Substitutions in an antibody Fv against Bradyrhizobium ClpS

The target was ClpS, the adaptor of the ATP-dependent Clp protease, from an unclassified Bradyrhizobium. The site was a largely helical surface combining charged side chains with a small hydrophobic patch.

Target sequence: MLEVLVFNDDVTPMDFVVNVLERVFGKSRDEAIKIMLEAHHDGQASCGVYAETHARDLASRAKVCAEQAGHPLKFSVAKATPSG

Starting Fv: VH: DVQLQESGPSLVKPSQTLSLTCSVTGDSVTSSSWSWIRKFPGNRLEYMGYVSYDGLIAYNPSLKSRISITRDTSKNQYYLDLNSVTTEDTATYYCANKDGAYWGQGTLVTVSA VL: DIVLTQSPATLSVTPGNSVSLSCRASQSVDDFLHWYQQKSHESPRLLIKYADQLQSGIPSRFRGRGRGTRFRLSINSVETEDFGMYFCQQTDSLPYTFGGGTKLEIK

In silico complex, binder last:
Amino acid sequence: MLEVLVFNDDVTPMDFVVNVLERVFGKSRDEAIKIMLEAHHDGQASCGVYAETHARDLASRAKVCAEQAGHPLKFSVAKATPSG
Amino acid sequence: DVQLQESGPSLVKPSQTLSLTCSVTGDSVTSSSWSWIRKFPGNRLEYMGYVSYDGLIAYNPSLKSRISITRDTSKNQYYLDLNSVTTEDTATYYCANKDGAYWGQGTLVTVSA
Amino acid sequence: DIVLTQSPATLSVTPGNSVSLSCRASQSVDDFLHWYQQKSHESPRLLIKYADQLQSGIPSRFRGRGRGTRFRLSINSVETEDFGMYFCQQTDSLPYTFGGGTKLEIK
């Protein structure tokens, strides 16, 4: 299982971030807004935890959406860490 | 087994459009993501772009004004169109699935007057 | 564009010996780094995805490692079928880019 992370930047419009989370990750509008605000406040946020092949596909598609829209929005994948 | 084969002209004149076909067998063209890669003389590889299973298209920005990648589900083929070619576009062109597990044999296209 | 610098450009080895090939990225690509082999007159063959994931049908003598900007491909006990070109590729950001290649040749 891998976690997909989104990172804050000072350029990407907040509504674009919400749109990517909805369209690529299938988040509801409320969930997408929460994740976007978390990234804004904390520097990064989890987009979710997925099976490895799916996580990498989602991260790749999100990166392409941002690049084609001309935004510096960054995504990465990491091993899922159990939270205490 | 998935197999890919490039087809199209081996010689194209400058300023014309280079058009190539990739024929896919063993998978549906809409079930996977498909790319075009080219190899220049001197072993330099360049990723040109891909079309994803859901229709998302991504192009190398250096080619964005000249490139088109399309699919035809009825023929189970996808295509490369590269317009306004110059001699700098001379290369071996490969079709491949996006994750690089399956490649065509490659086709050499020479751009020359 | 992310530049991938492969070294050495050419590596001469006697079969049975082990080698290590280098790929350095101009900025972090996390683990979105892949390795291909290309023999003369053949299409590229995917060996390793995501820095260290050996692909089905690839001999276990191939091993990848790295993250960020520095990556290596190791071949333990090189066999005669291993001679050819090796390329790294990043898929972290567009344009996806390849390294210039390392030629593995018989000593």
């Amino acid at each position: 299982m891998l976690e997909v992370l989104v990172f804050n930047d000072d350029v990407t419009p907040m509504d674009f971030v919400v749109n990517v989370l909805e369209r690529v990750f299938g988040k509801s509008r409320d969930e997408a807004i929460k994740i976007m605000l978390e990234a804004h406040h904390d520097g990064q946020a989890s987009c979710g935890v997925y099976a490895e092949t799916h996580a990498r596909d989602l991260a790749s598609r999100a990166k392409v959406c941002a690049e084609q829209a001309g935004h510096p929005l960054k995504f990465s994948v990491a091993k899922a860490t159990p939270s205490g | 087994d998935v197999q890919l084969q490039e087809s199209g002209p081996s010689l194209v004149k400058p300023s014309q459009t280079l058009s190539l076909t990739c024929s896919v067998t063993g998978d549906s063209v809409t079930s996977s993501s498909w790319s075009w890669i080219r190899k220049f003389p001197g072993n330099r590889l360049e990723y040109m772009g891909y079309v994803s299973y859901d229709g998302l298209i991504a192009y190398n920005p250096s080619l964005k004004s000249r490139i088109s990648i399309t699919r035809d589900t009825s023929k189970n083929q996808y295509y490369l169109d590269l317009n306004s070619v110059t001699t700098e576009d001379t290369a071996t062109y490969y079709c491949a699935n996006k994750d690089g597990a399956y490649w065509g044999q490659g086709t050499l296209v020479t751009v020359s007057a | 564009d992310i530049v991938l610098t492969q070294s050495p450009a050419t590596l001469s080895v006697t079969p049975g010996n082990s080698v290590s090939l280098s790929c350095r990225a101009s900025q972090s690509v996390d683990d979105f780094l892949h390795w291909y082999q290309q023999k003369s007159h053949e299409s590229p063959r995917l060996l390793i995805k995501y820095a260290d994931q050996l692909q089905s049908g690839i001999p276990s003598r191939f091993r990848g490692r790295g993250r960020g900007t520095r990556f290596r491909l190791s071949i333990n006990s090189v066999e005669t079928e291993d001679f050819g070109m090796y390329f790294c590729q990043q898929t972290d950001s567009l344009p996806y880019t390849f390294g210039g290649g390392t030629k593995l040749e018989i000593k």

All structures and binding effects described here were computed, and none was measured in a laboratory. Numbering runs sequentially along each chain, not by an antibody scheme.

In the starting model, heavy-chain CDR-H2 lay against target D57, R61, V64 and Q68, and CDR-H3 reached target S60. The light-chain loops met target E52, R56, K63, V64 and E67. Each round was built on and compared with the reference, the best design up to that point.

Round 1. Light-chain D30M, in CDR-L1, was predicted to bind worse. The aspartate had only grazed target S76, whereas methionine packed against target K74, and the pose shifted. The heavy chain gained contacts with target E67 and Q68, but heavy-chain Y53 lost target D57 and heavy-chain D54 lost its salt bridge to target R61. The new contacts apparently did not repay those losses.

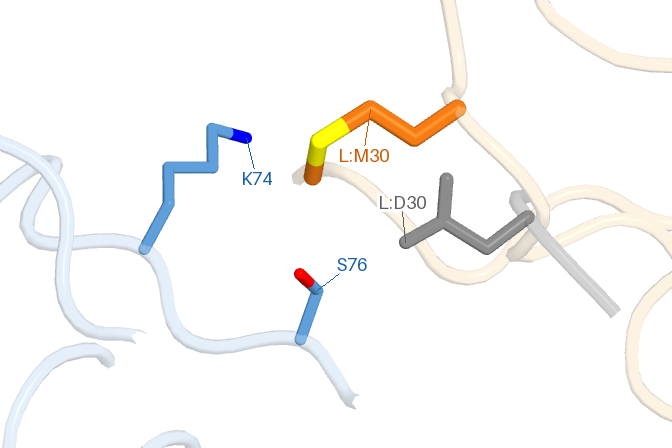
Light-chain D30M near target K74 and S76, with the old side chain gray, the new one orange and target residues blue. Each close-up shows one of several predicted models, with close polar atoms joined by dashes; a bond that most other predictions lack is treated as absent in the text.

Round 2. Heavy-chain Y53F/light-chain F32L left predicted binding about the same. Without its hydroxyl, the CDR-H2 ring gave up hydrogen bonds to target D57 and R61 and packed on R61 instead of D57. In CDR-L1, leucine only brushed target R56 and K63, where phenylalanine had packed on K63. The contacts did not explain why these losses cost so little, and the reference stayed.

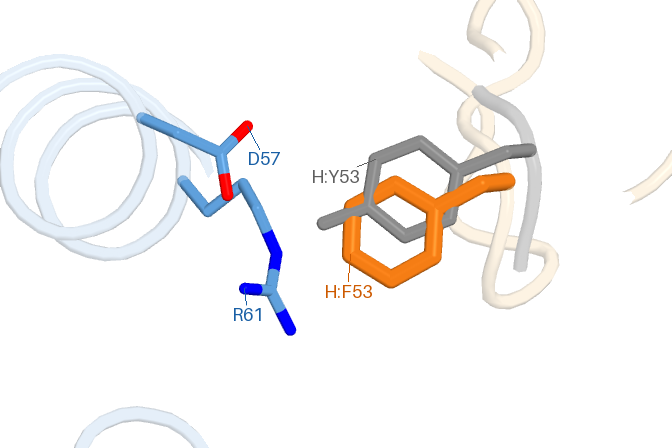
Heavy-chain Y53F beside target D57 and R61.

Round 3. For light-chain Y50M/Y96P, the predicted effect was strongly negative. Y50 in CDR-L2 had packed on target R56, while Y96 in CDR-L3 had lightly touched target S60 and V64. The variant could not be placed reliably on the target. Losing a flat ring against arginine or constraining a loop with proline could each have been responsible.

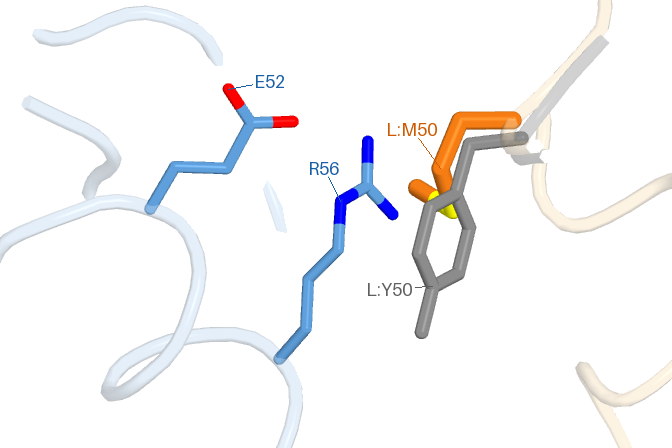
Light-chain Y50M, laid onto the earlier design's pose, near target E52 and R56.

Round 4. Heavy-chain Y50L/light-chain S93V was predicted to bind far worse. The original residues had made only marginal contact, the CDR-H2 tyrosine with target V64 and the CDR-L3 serine with target E67, yet no dependable pose emerged. One or both may have supported loop shape, which target contacts alone would not reveal.

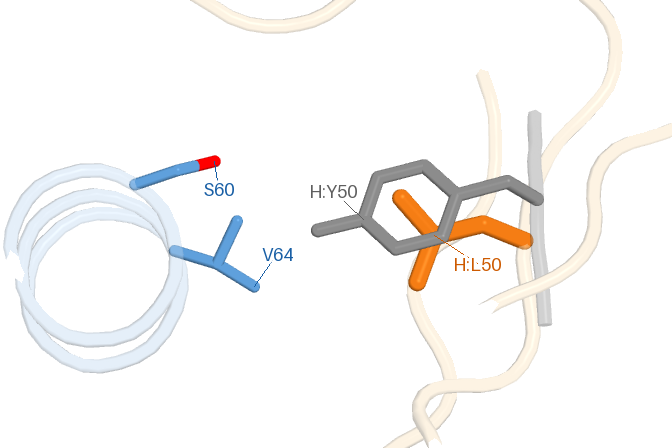
Heavy-chain Y50L near target S60 and V64.

Round 5. Heavy-chain A58E/light-chain F32G had a large negative predicted effect. Glutamate in CDR-H2 packed on target V64 and hydrogen-bonded to target Q68, which alanine had only grazed. Glycine, however, gave up the packing on target K63. Heavy-chain Y53 and L56 also lost packing on target D57 and V64, respectively, and heavy-chain I57 lost its backbone hydrogen bond to target Q68. Crowding in CDR-H2 and a gap in CDR-L1 were both plausible causes.

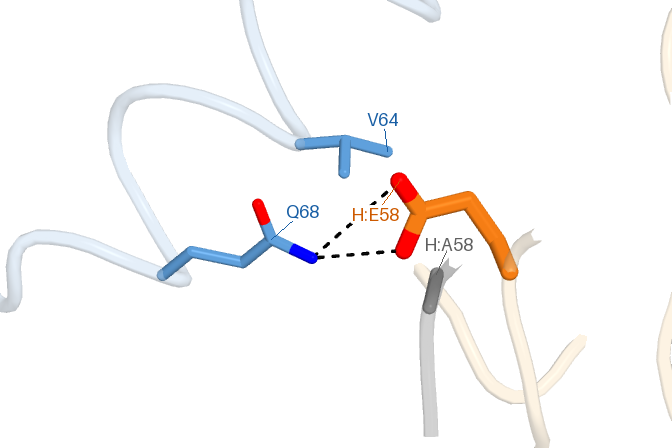
Heavy-chain A58E beside target V64 and Q68.

Round 6. With light-chain Q53L, the Fv was predicted to bind worse. The CDR-L2 glutamine had hydrogen-bonded to target E52, which leucine scarcely reached. An amide can donate a hydrogen bond to a carboxylate and a hydrocarbon cannot, so this edge of the site appeared to need a polar partner.

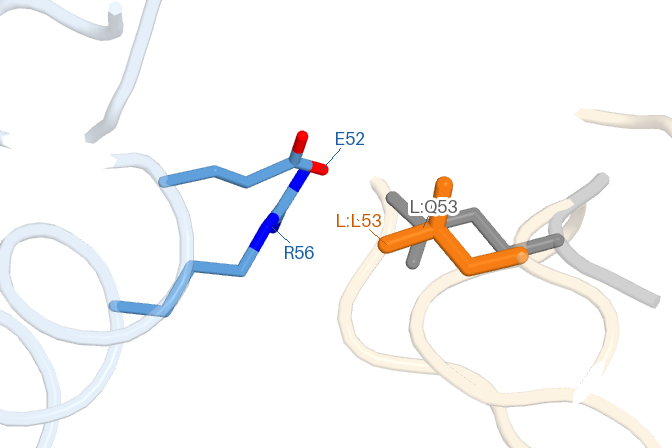
Light-chain Q53L near target E52 and R56.

Round 7. The predicted effect of heavy-chain D54Y/light-chain Y50F was sharply negative. The pair removed the carboxylate that had formed a salt bridge with target R61 and the hydroxyl of the ring lying on target R56. The resulting pose was too uncertain to read, and the damage could not be divided between the substitutions.

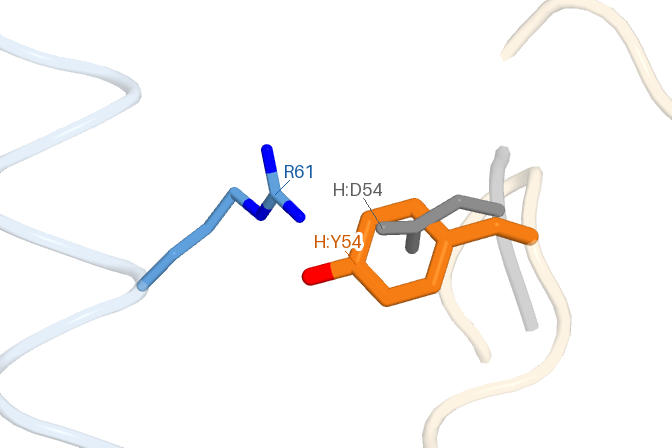
Heavy-chain D54Y, laid onto the earlier design's pose, beside target R61.

Round 8. Light-chain D30E was predicted to bind better and became the reference. Aspartate had skimmed target S76, and the longer glutamate skimmed both S76 and V77. Such light contact explained little. Set beside the methionine of round 1, the result suggested that extra reach helped here when the acid was kept.

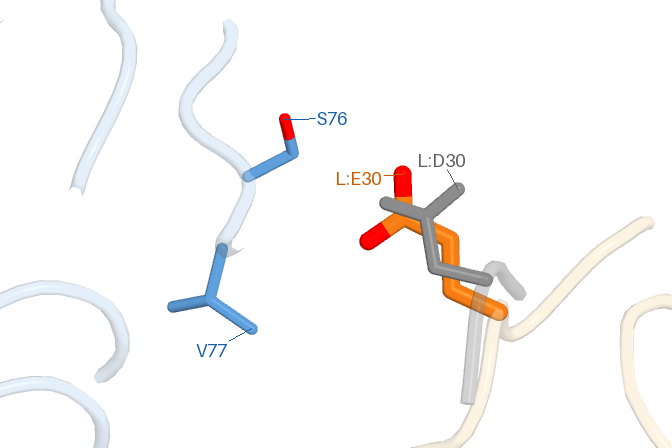
Light-chain D30E near target S76 and V77.

Round 9. Light-chain Y50E was predicted to bind much worse. Glutamate still packed on target R56, as tyrosine had, but formed no salt bridge despite its complementary charge. A broad aromatic face probably suited this arginine better, particularly as light-chain D31 already supplied an acidic partner.

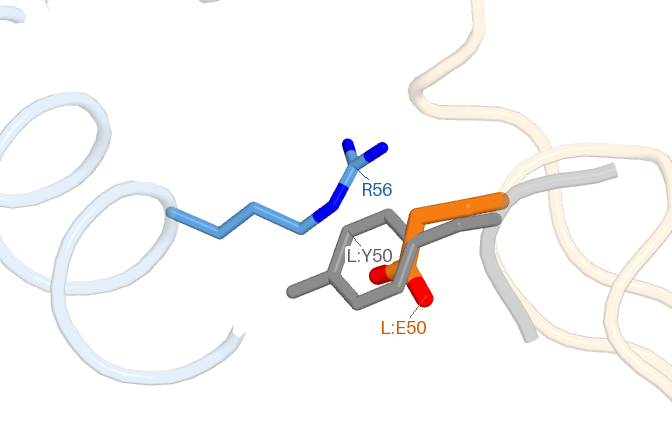
Light-chain Y50E against target R56.

Round 10. Light-chain Y50W made essentially no difference to predicted binding, and the reference was kept. Tryptophan preserved the packing on target R56, consistent with a preference for an aromatic surface. Elsewhere, heavy-chain Y50 lost its packing on target V64 and heavy-chain K98 its hydrogen bond to target S60, perhaps offsetting any benefit of the larger ring.

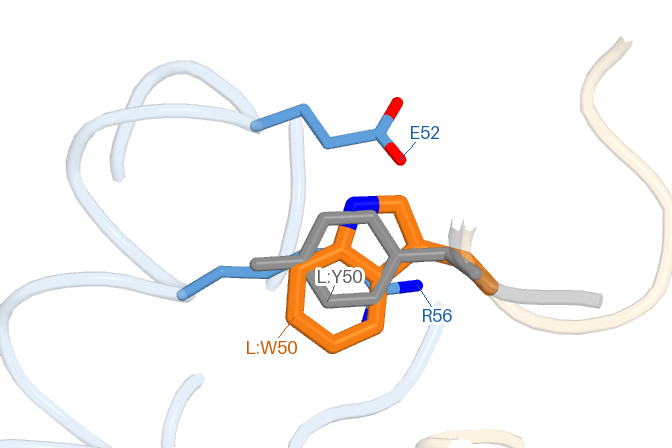
Light-chain Y50W near target E52 and R56.

Round 11. Heavy-chain Y59G/light-chain Y50F had a strongly negative predicted effect. Heavy-chain Y59 had barely reached target Q68, and light-chain Y50 had rested on target R56. No trustworthy pose was obtained. Glycine may have loosened CDR-H2, but Y50F was shared with round 7, raising the possibility that a ring without a polar group was insufficient. Y50F was never tested alone.

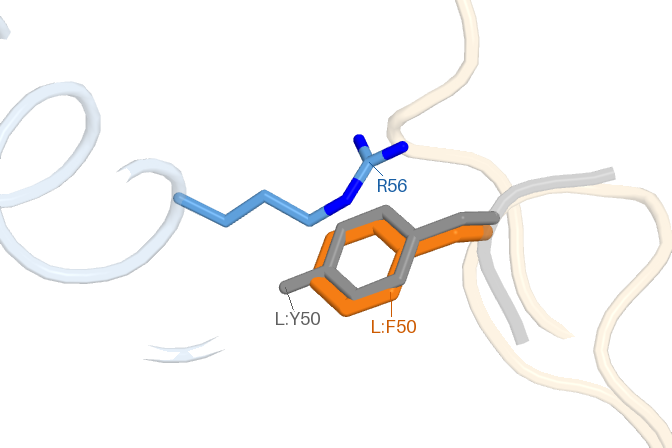
Light-chain Y50F beside target R56.

Round 12. For heavy-chain S32G/Y53H, the predicted effect was positive, and both were carried forward. Position 32, in CDR-H1, had no stable target contact before or after. Histidine kept tyrosine's hydrogen bonds to target D57 and R61 and its packing on D57, but no longer packed on R61. Heavy-chain S52 and D54 now packed there, and light-chain L94 gained target Q68, while light-chain F32 lost target V77. The smaller polar ring may have let CDR-H2 settle closer, although the glycine could also have contributed.

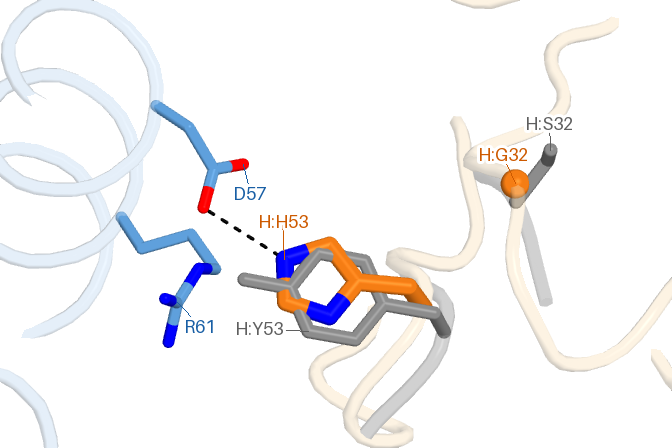
Heavy-chain Y53H and S32G with target D57 and R61.

Round 13. Heavy-chain I57L/light-chain F32E was predicted to bind better and became the new reference. Leucine retained the hydrogen bond to target Q68, a backbone contact. Glutamate replaced phenylalanine's packing on target K63 with salt bridges to target R56 and K63. Heavy-chain S52 lost its packing on target R61, and light-chain E30 lost a hydrogen bond to target S76 seen in the preceding model. An acid between basic residues was the likelier source of the gain, but neither substitution was isolated.

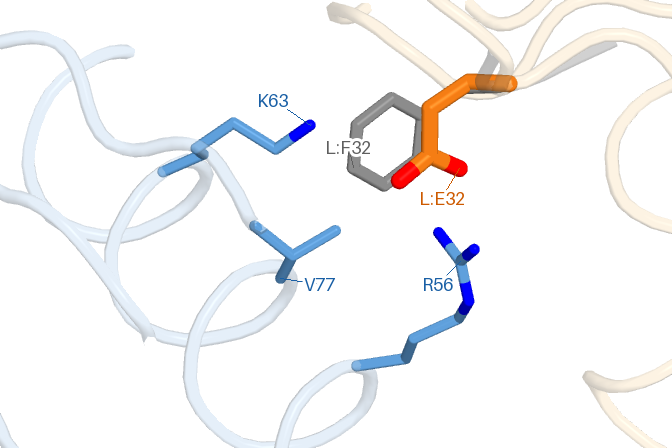
Light-chain F32E among target R56, K63 and V77.

Round 14. Heavy-chain Y50W/L56V was predicted to bind far worse. Tryptophan kept tyrosine's packing on target V64 and added target R61. Valine reached only R61, whereas leucine had also covered target V64 and C65. Heavy-chain S52 regained R61, but heavy-chain H53 lost packing on target D57 and light-chain L94 on target Q68. Poorer coverage of the hydrophobic patch, the bulkier ring, or both may have unsettled the fit.

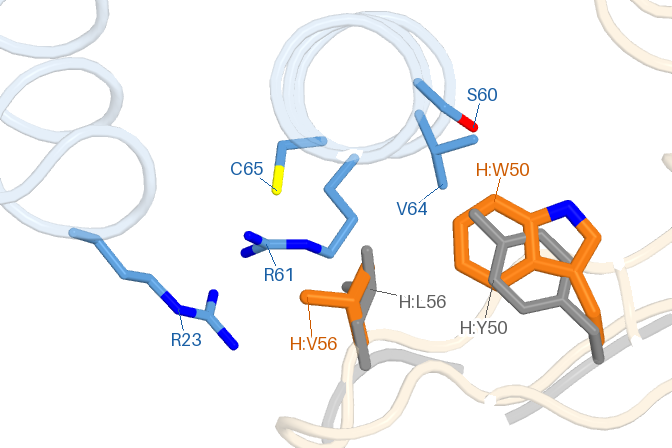
Heavy-chain L56V and Y50W with target R23, S60, R61, V64 and C65.

Round 15. The predicted effect of heavy-chain L57I/light-chain L94F was negative. The restored isoleucine kept the backbone hydrogen bond to target Q68. In CDR-L3, phenylalanine kept the backbone bond to target E67 but lost leucine's packing on target V64, E67 and Q68. Light-chain Y96 gained a hydrogen bond to target S60, while heavy-chain Y50 and A58 lost V64 and heavy-chain Y59 lost its backbone bond to Q68. The rigid ring probably fitted poorly, though the reversion may also have mattered.

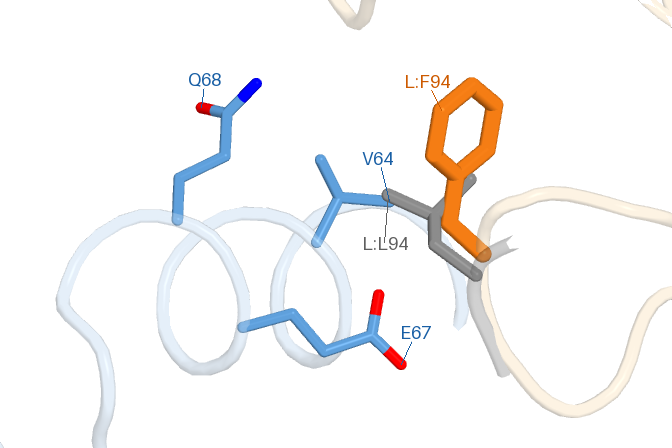
Light-chain L94F near target V64, E67 and Q68.

Round 16. Heavy-chain H53Y/light-chain L94V was predicted to bind worse. Tyrosine kept histidine's contacts and again packed on target R61, while heavy-chain D54 lost its packing there. Valine only grazed target V64 and E67, giving up leucine's packing and backbone hydrogen bond. Heavy-chain Y50 and Y59 again lost their contacts with target V64 and Q68, respectively. Valine seemed too short, but the returning tyrosine could have shared the blame.

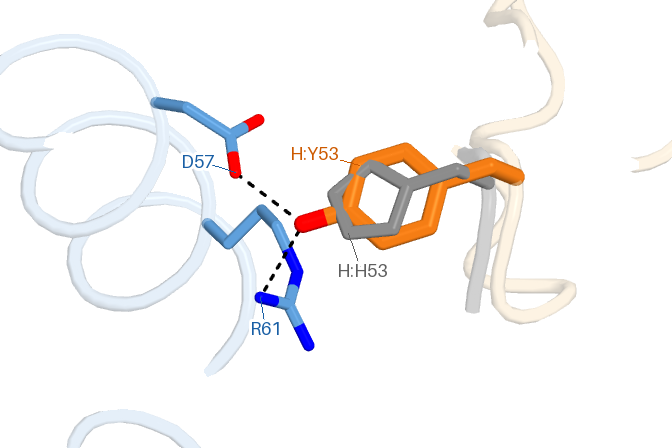
Heavy-chain H53Y beside target D57 and R61.

The best design came from round 13 and carried heavy-chain S32G/Y53H/I57L and light-chain D30E/F32E. It was predicted to bind far better than the starting Fv, with a confidently modelled interface.

Final Fv: VH: DVQLQESGPSLVKPSQTLSLTCSVTGDSVTSGSWSWIRKFPGNRLEYMGYVSHDGLLAYNPSLKSRISITRDTSKNQYYLDLNSVTTEDTATYYCANKDGAYWGQGTLVTVSA VL: DIVLTQSPATLSVTPGNSVSLSCRASQSVEDELHWYQQKSHESPRLLIKYADQLQSGIPSRFRGRGRGTRFRLSINSVETEDFGMYFCQQTDSLPYTFGGGTKLEIK

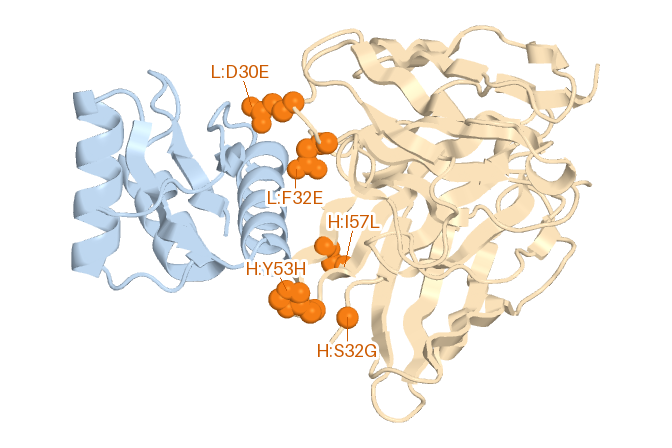
The final complex, with the target pale blue, the binder pale orange and side chains that differ from the start shown as orange spheres.

Overall, the predictions favored acids facing the target's basic residues: light-chain D31 and E32 at target R56, light-chain E32 and D92 at target K63, and heavy-chain D54 at target R61. Target R56 also called for tyrosine or tryptophan at light-chain 50. Polar partners completed the rim, with light-chain Q53 at target E52, heavy-chain K98 at target S60, heavy-chain H53 at target D57 and R61, and glutamate at light-chain 30 near the strand.

Around target V64, the favored arrangement was leucine at heavy-chain 56 and light-chain 94, supported by heavy-chain Y50 and A58, with backbone hydrogen bonds to target E67 and Q68. The predictions argued against glutamate at light-chain 50, methionine at light-chain 30 and leucine at light-chain 53. On evidence from paired substitutions only, they also discouraged resizing the side chains around target V64, removing heavy-chain D54, putting phenylalanine or methionine at light-chain 50, and placing glycine or proline at loop positions that touched the target.